Interviewer: What surface of the target does this binder cover?

Designer: A patch of helices and adjoining loops on a glycosyl hydrolase-like 10 domain-containing protein from Enterobacterales, where nonpolar side chains lie beside polar ones. Every structure and binding effect we discuss is computed, not measured.

Interviewer: The target sequence is: MALAGAALIAAGMLFSCTSKAPKSLVTPPNAAAVKAGQAHREPVRGVWLTTVSRLDWPPVGSIIASTPESRITQQKLALIAKLDNLQRLGINTVFFQVKPDGTALWRSDILPWSDMLTGKIGEYPGYDPLQFMLDEAHKRGMKVHAWFNPYRVSVNTKPSTIAELNNTLTQVPASVFVLHRNWIRTASDRFVLDPGIPEARDWITSIVAEVVQNYPIDGVQFDDYFYTETASSPLNDNETFRRYGQGYASKGDWRRHNTQQLIARFPPPSKSSIRTSSLA

The starting design, a 93-residue minibinder, is: STWTLTADAPLDLEKPTSVRNGRFRLHLFDFTVDGVDLVLVIVEEGPGIEPNVWLPDNIPNYFDPKVDGDVIIATVRLDPDDDEEITLTLTRD

Predicted complex (target, then binder):
């Protein structure tokens, strides 16, 4: 593959190969060069590295380390070991879950630091996990896509979780749970943002833009937890539908439109890379 | 800006706290109304944006704030088994 052109630009602080979405190459200067570029393109061999509930990383035992230095060392070494193993297996791309819920695994002006790293929402983990992942993966010739769960705010609705979210009132930034309580719903026994609220979609757009602007990521992924609900824990968006759903034949059509509007904010590869794991 | 809280029931109010959170300003009201301890939060985002008003401990009872310019009138039920409602009024100074 030709060096992705203006590699800096095409590596792209943007979600996009938008720099090349327009077909300004109606007549490419050299058909053989174009063919060769396509022929050099490596197939994506990717792995999803899940951080929610510390499923794949960080190690659960790191949270109870006796010092922050020990926790940081354990977390960094575990990530390095994972990248070494993935490289040995021929994996060339990692989809790193940077937003597992309403918290961040990067330095954010919008989201508090994730408790996945420290056990406490808003506590600085002593290093930037996204930057560390990028540094170590790129050293190994591996790509990193920032992976977001768009609307999840918490992994449960337990009183202890509510208390922890409320305690972010004095933190900068505080949780969306306290800053935009009117966007909060329950679904699938979790706190989520109502995807039907236009301002909530704009807020998610700002979060993703922050990562794209500030980190040398190679792409953006959503899992499709856009409208997750169960029969025993449904999403009540009836008022939101009444407010914004006029002109749609059904709530389902309106919900699909809301998801499409968010996805359209992020031109390819984000459109082509959305993980479809939700009940959409 | 500052806000004043009043109620149509006996009210004992701590001095309100104001906290900056990025572009947001939060006003916390620790108070006792009709013998029940509550915290009320007003979240102001900026000019021309209606403030968001809520009670921290999940709203197990009815809490229905209505924002009209510089006045917020909220109805609350302290006991889910009792139809008695208390009106809270918040006025921007």
């Amino acid at each position: 593959m030709a060096l992705a052109g203006a590699a800096l630009i095409a590596a792209g602080m943007l979600f996009s190969c938008t720099s090349k979405a327009p077909k300004s190459l109606v007549t490419p200067p050299n058909a053989a060069a174009v063919k060769a570029g396509q022929a050099h393109r490596e197939p994506v061999r990717g792995v999803w590295l899940t951080t929610v509930s510390r499923l794949d990383w960080p190690p659960v035992g790191s949270i109870i380390a006796s010092t922050p230095e020990s926790r940081i060392t354990q977390q960094k070494l575990a990530l390095i070991a994972k990248l070494d193993n993935l490289q040995r297996l021929g994996i060339n791309t990692v989809f790193f879950q940077v937003k597992p819920d309403g918290t961040a695994l990067w330095r954010s002006d919008i989201l508090p630091w994730s408790d996945m790293l420290t056990g406490k929402i808003g506590e600085y983990p002593g290093y930037d996990p996204l930057q560390f992942m990028l540094d170590e993966a790129h050293k190994r010739g591996m790509k990193v896509h920032a992976w977001f769960n768009p609307y999840r705010v918490s992994v449960n609705t337990k009183p202890s979780t509510i208390a922890e979210l409320n305690n972010t009132l004095t933190q900068v930034p505080a949780s969306v749970f306290v800053l935009h309580r009117n966007w909060i719903r329950t679904a699938s026994d979790r706190f989520v943002l109502d995807p039907g609220i236009p301002e909530a979609r704009d807020w998610i757009t700002s979060i993703v833009a922050e990562v794209v602007q500030n980190y040398p990521i190679d792409g953006v992924q959503f899992d499709d937890y856009f409208y997750t609900e169960t029969a025993s824990s449904p999403l009540n968006d009836n008022e939101t539908f009444r407010r914004y759903g006029q002109g749609y034949a059904s709530k389902g059509d309106w919900r699909r439109h809301n998801t499409q509007q968010l996805i359209a904010r992020f031109p390819p590869p984000s459109k082509s890379s959305i993980r479809t794991s939700s009940l959409a | 800006s500052t806000w004043t809280l009043t109620a149509d029931a006996p009210l004992d109010l701590e001095k309100p706290t104001s906290v900056r959170n990025g572009r947001f300003r939060l006003h916390l009201f620790d108070f006792t109304v009709d013998g029940v301890d509550l915290v009320l939060v007003i979240v102001e985002e900026g000019p021309g944006i209606e403030p968001n008003v809520w009670l921290p401990d999940n709203i197990p009872n009815y809490f229905d704030p209505k924002v009209d310019g510089d006045v917020i009138i909220a109805t609350v039920r302290l006991d889910p088994d009792d139809d008695e409602e208390i009106t809270l009024t918040l006025t921007r100074d």

How do they meet?

Designer: Mostly through the binder's strands. Its Phe24, Leu26, Val43 and Trp54 cover target Leu169, Val178, Leu179, His180 and Arg181, while its Asn21, Asn52, Trp54 and Pro56 supply hydrogen bonds. Each step modifies the current lead, the best design so far.

Interviewer: Does Asn52→Met in the binder tend to improve or spoil binding?

Designer: It is predicted to spoil it badly. Asn52, on the fifth strand, rests against target Asn182 and hydrogen-bonds to it. With methionine, no reliable binding arrangement emerges, possibly because it cannot reproduce that pairing of amides.

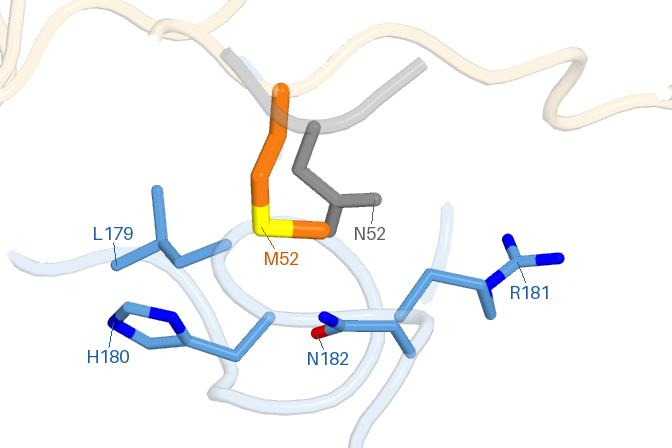
Binder Asn52→Met, with the old side chain gray, the new one orange, and target Leu179, His180, Arg181 and Asn182 blue. These views use one predicted model apiece and draw its polar contacts as dashes; only those that persist from model to model count as bonds in the text.

Interviewer: Hypothetically, would Pro56→Trp make binding worse or better?

Designer: Far worse, by prediction. The backbone of this loop proline hydrogen-bonds to target Asn166. The tryptophan variant cannot be placed with confidence; perhaps its bulky rings do not fit there.

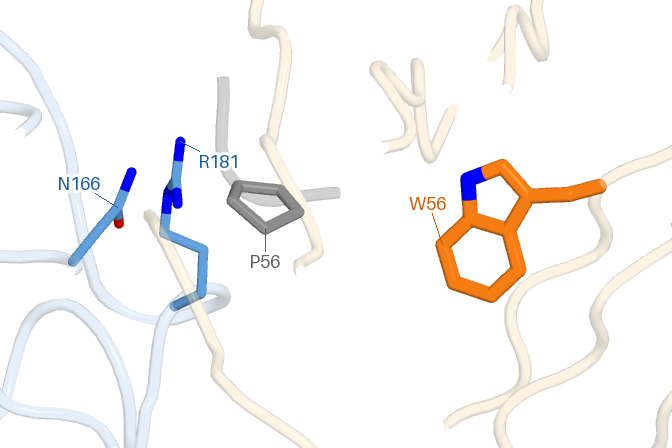
Pro56→Trp laid onto the earlier pose, near target Asn166 and Arg181.

Interviewer: Is Pro56→Lys expected to increase affinity?

Designer: Yes, an increase is expected, and this becomes the current lead. Lysine lies against target Asn166, replacing the backbone hydrogen bond, while binder Asn21 loses its contacts with target Val172 and Ala174. A slender, flexible chain may suit this spot better than proline or tryptophan, though the contacts alone do not explain the gain.

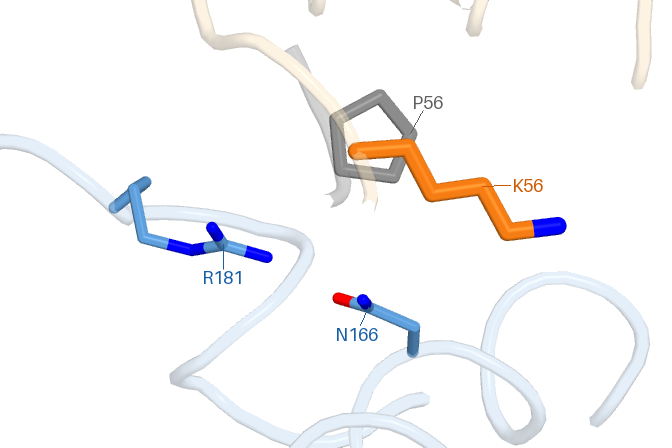
Pro56→Lys beside target Asn166 and Arg181.

Interviewer: With Lys56 carried forward, is Phe24→Glu plus Asn52→Ser a neutral change?

Designer: No, it is predicted to be very detrimental. Phe24, on the third strand, covers target Leu179 and His180. Glutamate would put a charge against that leucine, and serine may fall short of target Asn182. No dependable complex results, and the two effects cannot be separated.

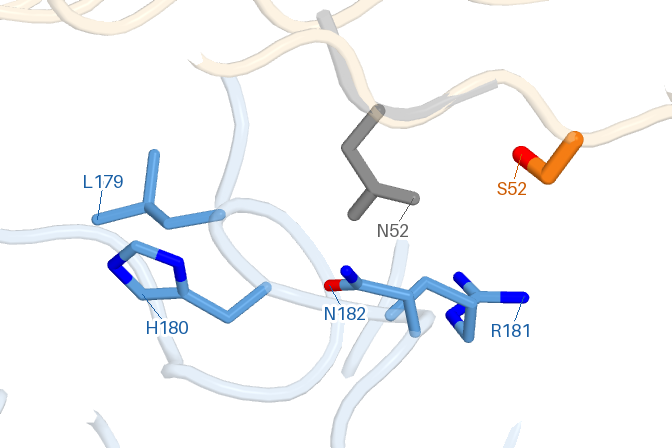
Asn52→Ser laid onto the earlier pose, near target Arg181 and Asn182.

Interviewer: True or false: Glu45→Asp with Trp54→Phe strengthens binding.

Designer: False; modelled binding gets much weaker. On the fifth strand, phenylalanine still meets target Val178 and Arg181 but lacks tryptophan's hydrogen bond to the Val178 backbone. Loop residue 45 loses its faint contact with target His180, while binder Asn21 regains target Val172. The missing hydrogen bond is a plausible cause, but neither mutation is isolated.

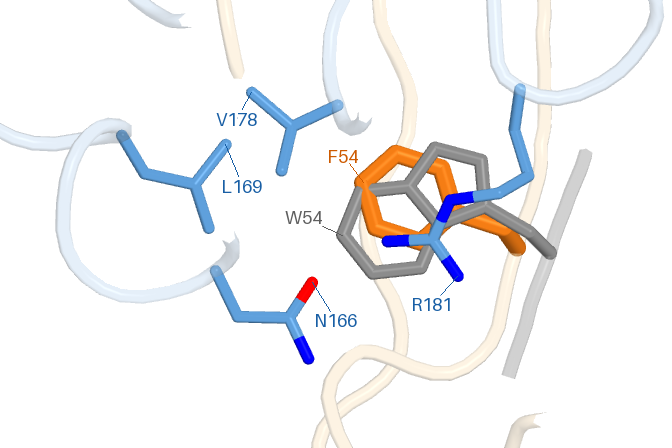
Trp54→Phe among target Asn166, Leu169, Val178 and Arg181.

Interviewer: Does Leu55→Ile tend to help or harm binding?

Designer: It harms predicted binding greatly. Leu55, on the fifth strand, only grazes target Arg181, and isoleucine makes no consistent contact. Binder Asn21 regains contacts with target Val172 and Ala174, but binder Asn52 loses its hydrogen bond to Asn182. Branching nearer the backbone may shift the strand.

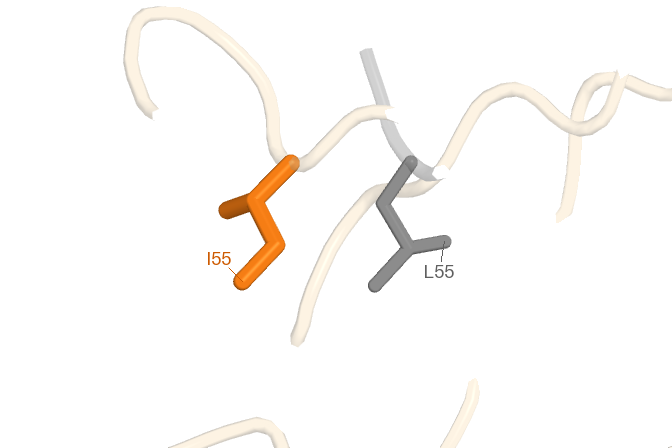
Leu55→Ile, with no target residue close enough to be drawn.

Interviewer: Would Phe24→Tyr make this a worse binder or a better one?

Designer: Neither; the prediction is about the same. Tyrosine keeps the ring against target Leu179 and His180 and adds a hydrogen bond to His180, while binder Asn21 gains one to the backbone of target Ala174. Such bonds may only repay the cost of displacing water. The current lead keeps Phe24.

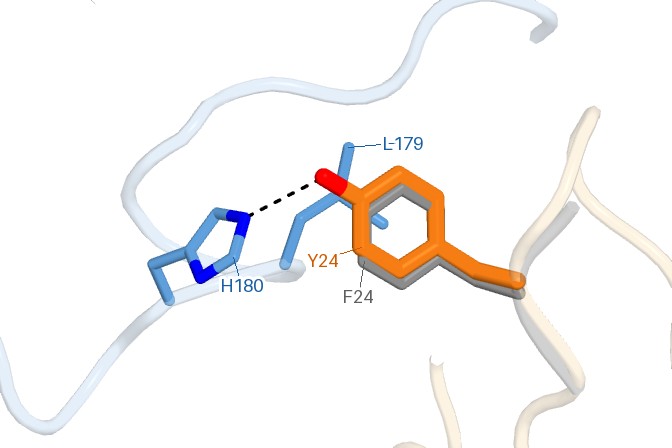
Phe24→Tyr beside target Leu179 and His180.

Interviewer: Should we expect higher affinity from Asn21→Met with Asn52→Trp?

Designer: No; a large decrease is expected. In the current lead, Asn21 on the second strand hydrogen-bonds to the target backbone at Leu169 and Gln171 and touches Leu179, while Asn52 pairs with target Asn182. Replacing both amides with larger, greasier groups probably sacrifices those bonds, and the binder's placement becomes uncertain.

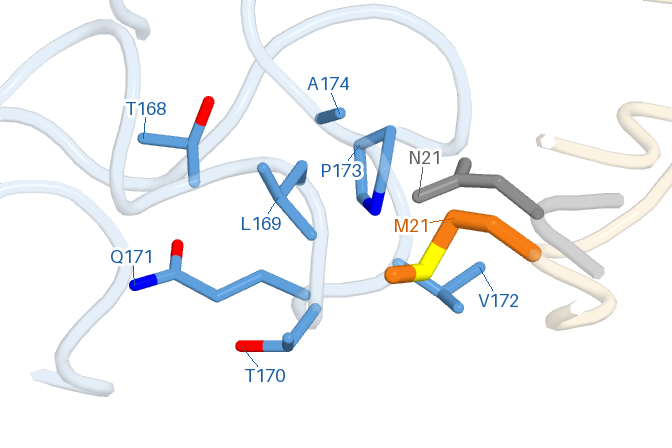
Asn21→Met laid onto the earlier pose, near target Leu169, Gln171 and Ala174.

Interviewer: Is Asn21→Asp with Asp57→Ala neutral for binding?

Designer: No, the computed effect is severely detrimental, with no trustworthy pose. Aspartate resembles asparagine in shape, but its side chain cannot donate hydrogen bonds to the target's backbone carbonyls. Binder Asp57, in a loop, only brushes target Asn166, yet its replacement could also contribute.

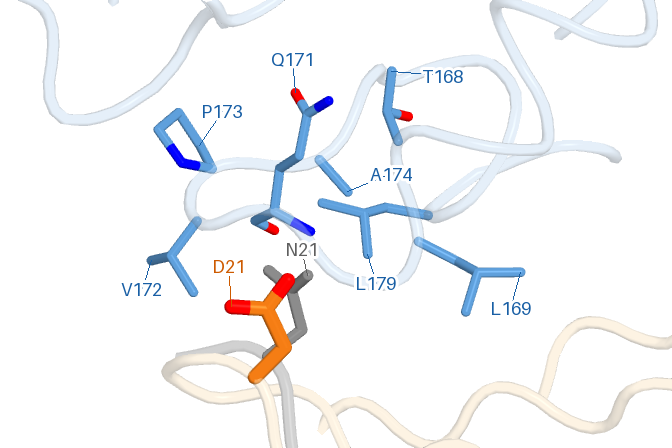
Asn21→Asp laid onto the earlier pose, near target Leu169, Gln171 and Leu179.

Interviewer: True or false: Phe24→Ser strengthens binding.

Designer: False; predicted binding is far weaker. Serine hardly reaches target Leu179 and gives up His180. Binder Asn21 gains contacts with target Ala174, and binder Glu45 a hydrogen bond to His180, but these apparently cannot replace the ring's broad coverage.

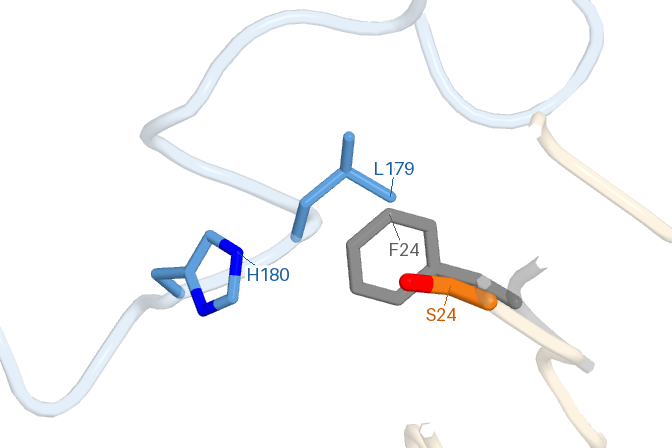
Phe24→Ser beside target Leu179 and His180.

Interviewer: Does Trp54→Val tend to improve or spoil binding?

Designer: It is predicted to spoil it severely, leaving no convincing complex. Valine has no side-chain donor for the backbone of target Val178, and is probably too short to span Val178 and Arg181 as tryptophan does.

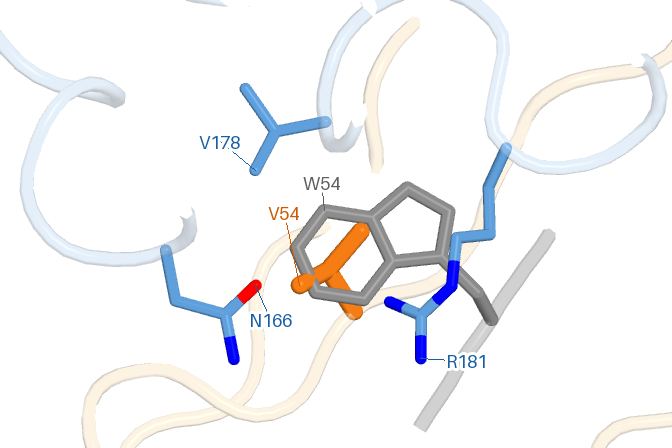
Trp54→Val with target Asn166, Val178 and Arg181.

Interviewer: Suppose Asn21→Leu comes with Val43→Met. Worse or better?

Designer: Much worse, as modelled, and the binding geometry is unresolved. Leucine cannot make Asn21's hydrogen bonds to the target backbone. Val43, on the fourth strand, lightly touches target Val178 and Leu179, where a longer methionine might crowd the interface. Either mutation could be responsible.

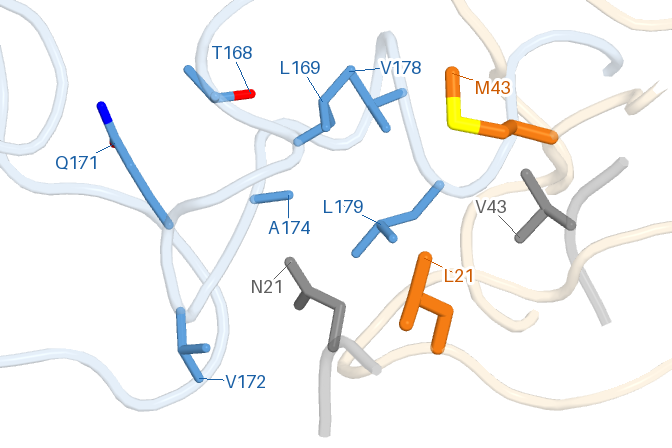
Asn21→Leu and Val43→Met laid onto the earlier pose, near target Leu169, Gln171, Val178 and Leu179.

Interviewer: Is Phe24→Val expected to raise affinity?

Designer: No; a steep drop is expected, and the binder has no well-defined position. Valine is nonpolar but lacks the reach and flat face that phenylalanine offers target Leu179 and His180, suggesting that hydrophobicity alone is not enough.

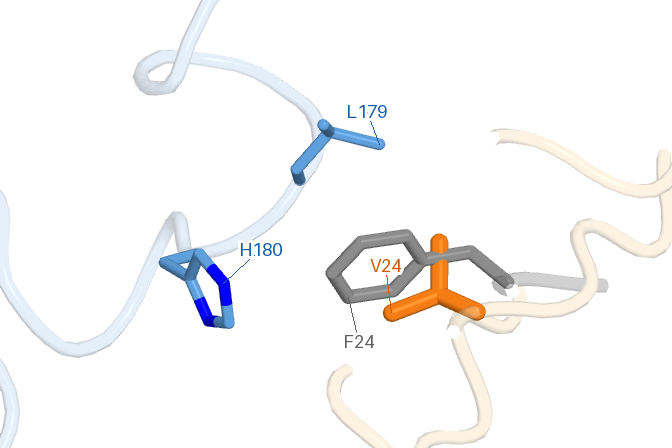
Phe24→Val beside target Leu179 and His180.

Interviewer: Is Phe24→Ile with Asn52→Ser a neutral change?

Designer: No, it is strongly detrimental in the prediction, with no credible bound arrangement. Isoleucine offers target Leu179 and His180 no ring, and serine offers Asn182 no amide. Both losses may matter, though serine's own effect remains unknown.

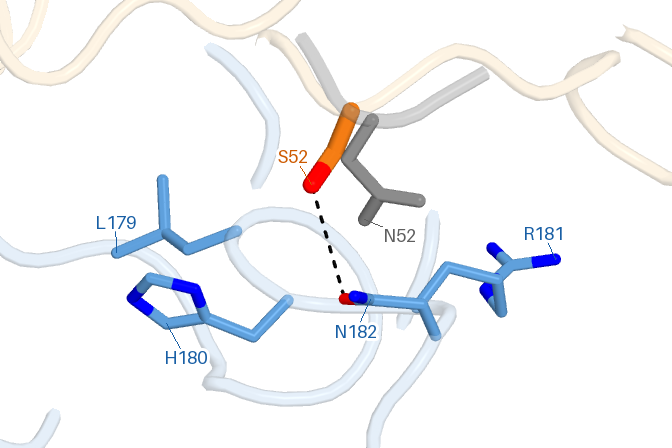
Asn52→Ser with target Leu179, His180, Arg181 and Asn182.

Interviewer: True or false: Asn52→Asp strengthens binding.

Designer: False; computed binding weakens sharply, and the pose becomes unreliable. Aspartate keeps the size but adds a negative charge and removes the amide's donor. That suggests the contact with target Asn182 depends on chemistry as well as shape.

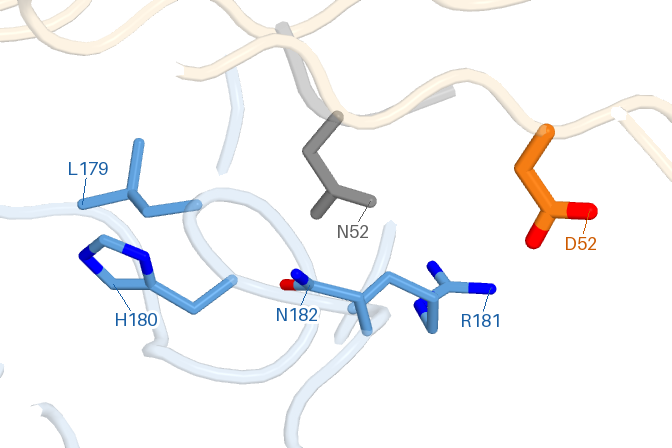
Asn52→Asp laid onto the earlier pose, near target Arg181 and Asn182.

Interviewer: Does Phe24→Tyr with Trp54→Tyr tend to improve or spoil binding?

Designer: It improves predicted binding, and both mutations join the current lead. Tyr24 keeps the packing against target Leu179 and His180 and adds a hydrogen bond to His180. Tyr54 preserves tryptophan's contacts with target Val178 and Arg181, including the bond to the Val178 backbone. In the binder's loop, the Lys56 backbone gains a hydrogen bond to target Arg181, and Asp57 one to target Asn166. Since Tyr24 alone changes little, the gain seems to need Tyr54, alone or in combination. Its smaller ring may let the loop settle closer.

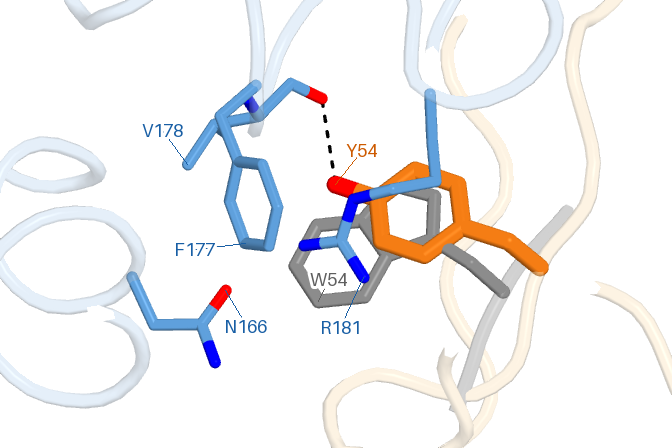
Trp54→Tyr among target Asn166, Phe177, Val178 and Arg181.

Interviewer: Which design comes out best overall?

Designer: The one carrying Phe24→Tyr, Trp54→Tyr and Pro56→Lys. It is predicted to bind far better than the start, with a confidently modelled interface. Its sequence is: STWTLTADAPLDLEKPTSVRNGRYRLHLFDFTVDGVDLVLVIVEEGPGIEPNVYLKDNIPNYFDPKVDGDVIIATVRLDPDDDEEITLTLTRD

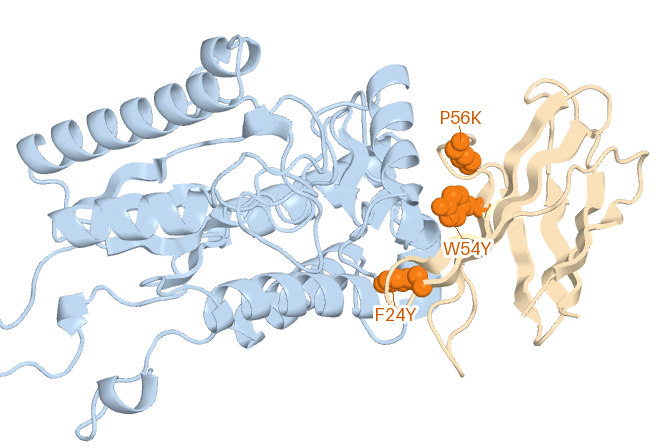
The whole final complex, with the target pale blue, the binder pale orange, and side chains that differ from the start as orange spheres.

Interviewer: What does this target want from a binder?

Designer: The predictions favor two aromatic rings. Binder position 24 takes phenylalanine or tyrosine against target Leu179 and His180. Position 54 does best with a ring that covers target Val178 and Arg181 while donating a hydrogen bond to the Val178 backbone, as tyrosine and tryptophan can.

Around these, they favor asparagine at 52, facing target Asn182, and at 21, facing the target backbone at Gln171, although the evidence for 21 comes only from paired mutations. Lysine is the best residue tried at 56, where it joins binder Asp57 against target Asn166. Nonpolar contacts complete the interface: binder Leu28 on target Leu169, Val43 on Leu179, and Ile59 on Phe177 and Arg181.

The predictions argue against removing either ring, replacing those asparagines with acidic or greasy residues, or putting tryptophan at 56. They also favor keeping Leu55, where even a switch to its isomer is costly despite little direct contact with the target.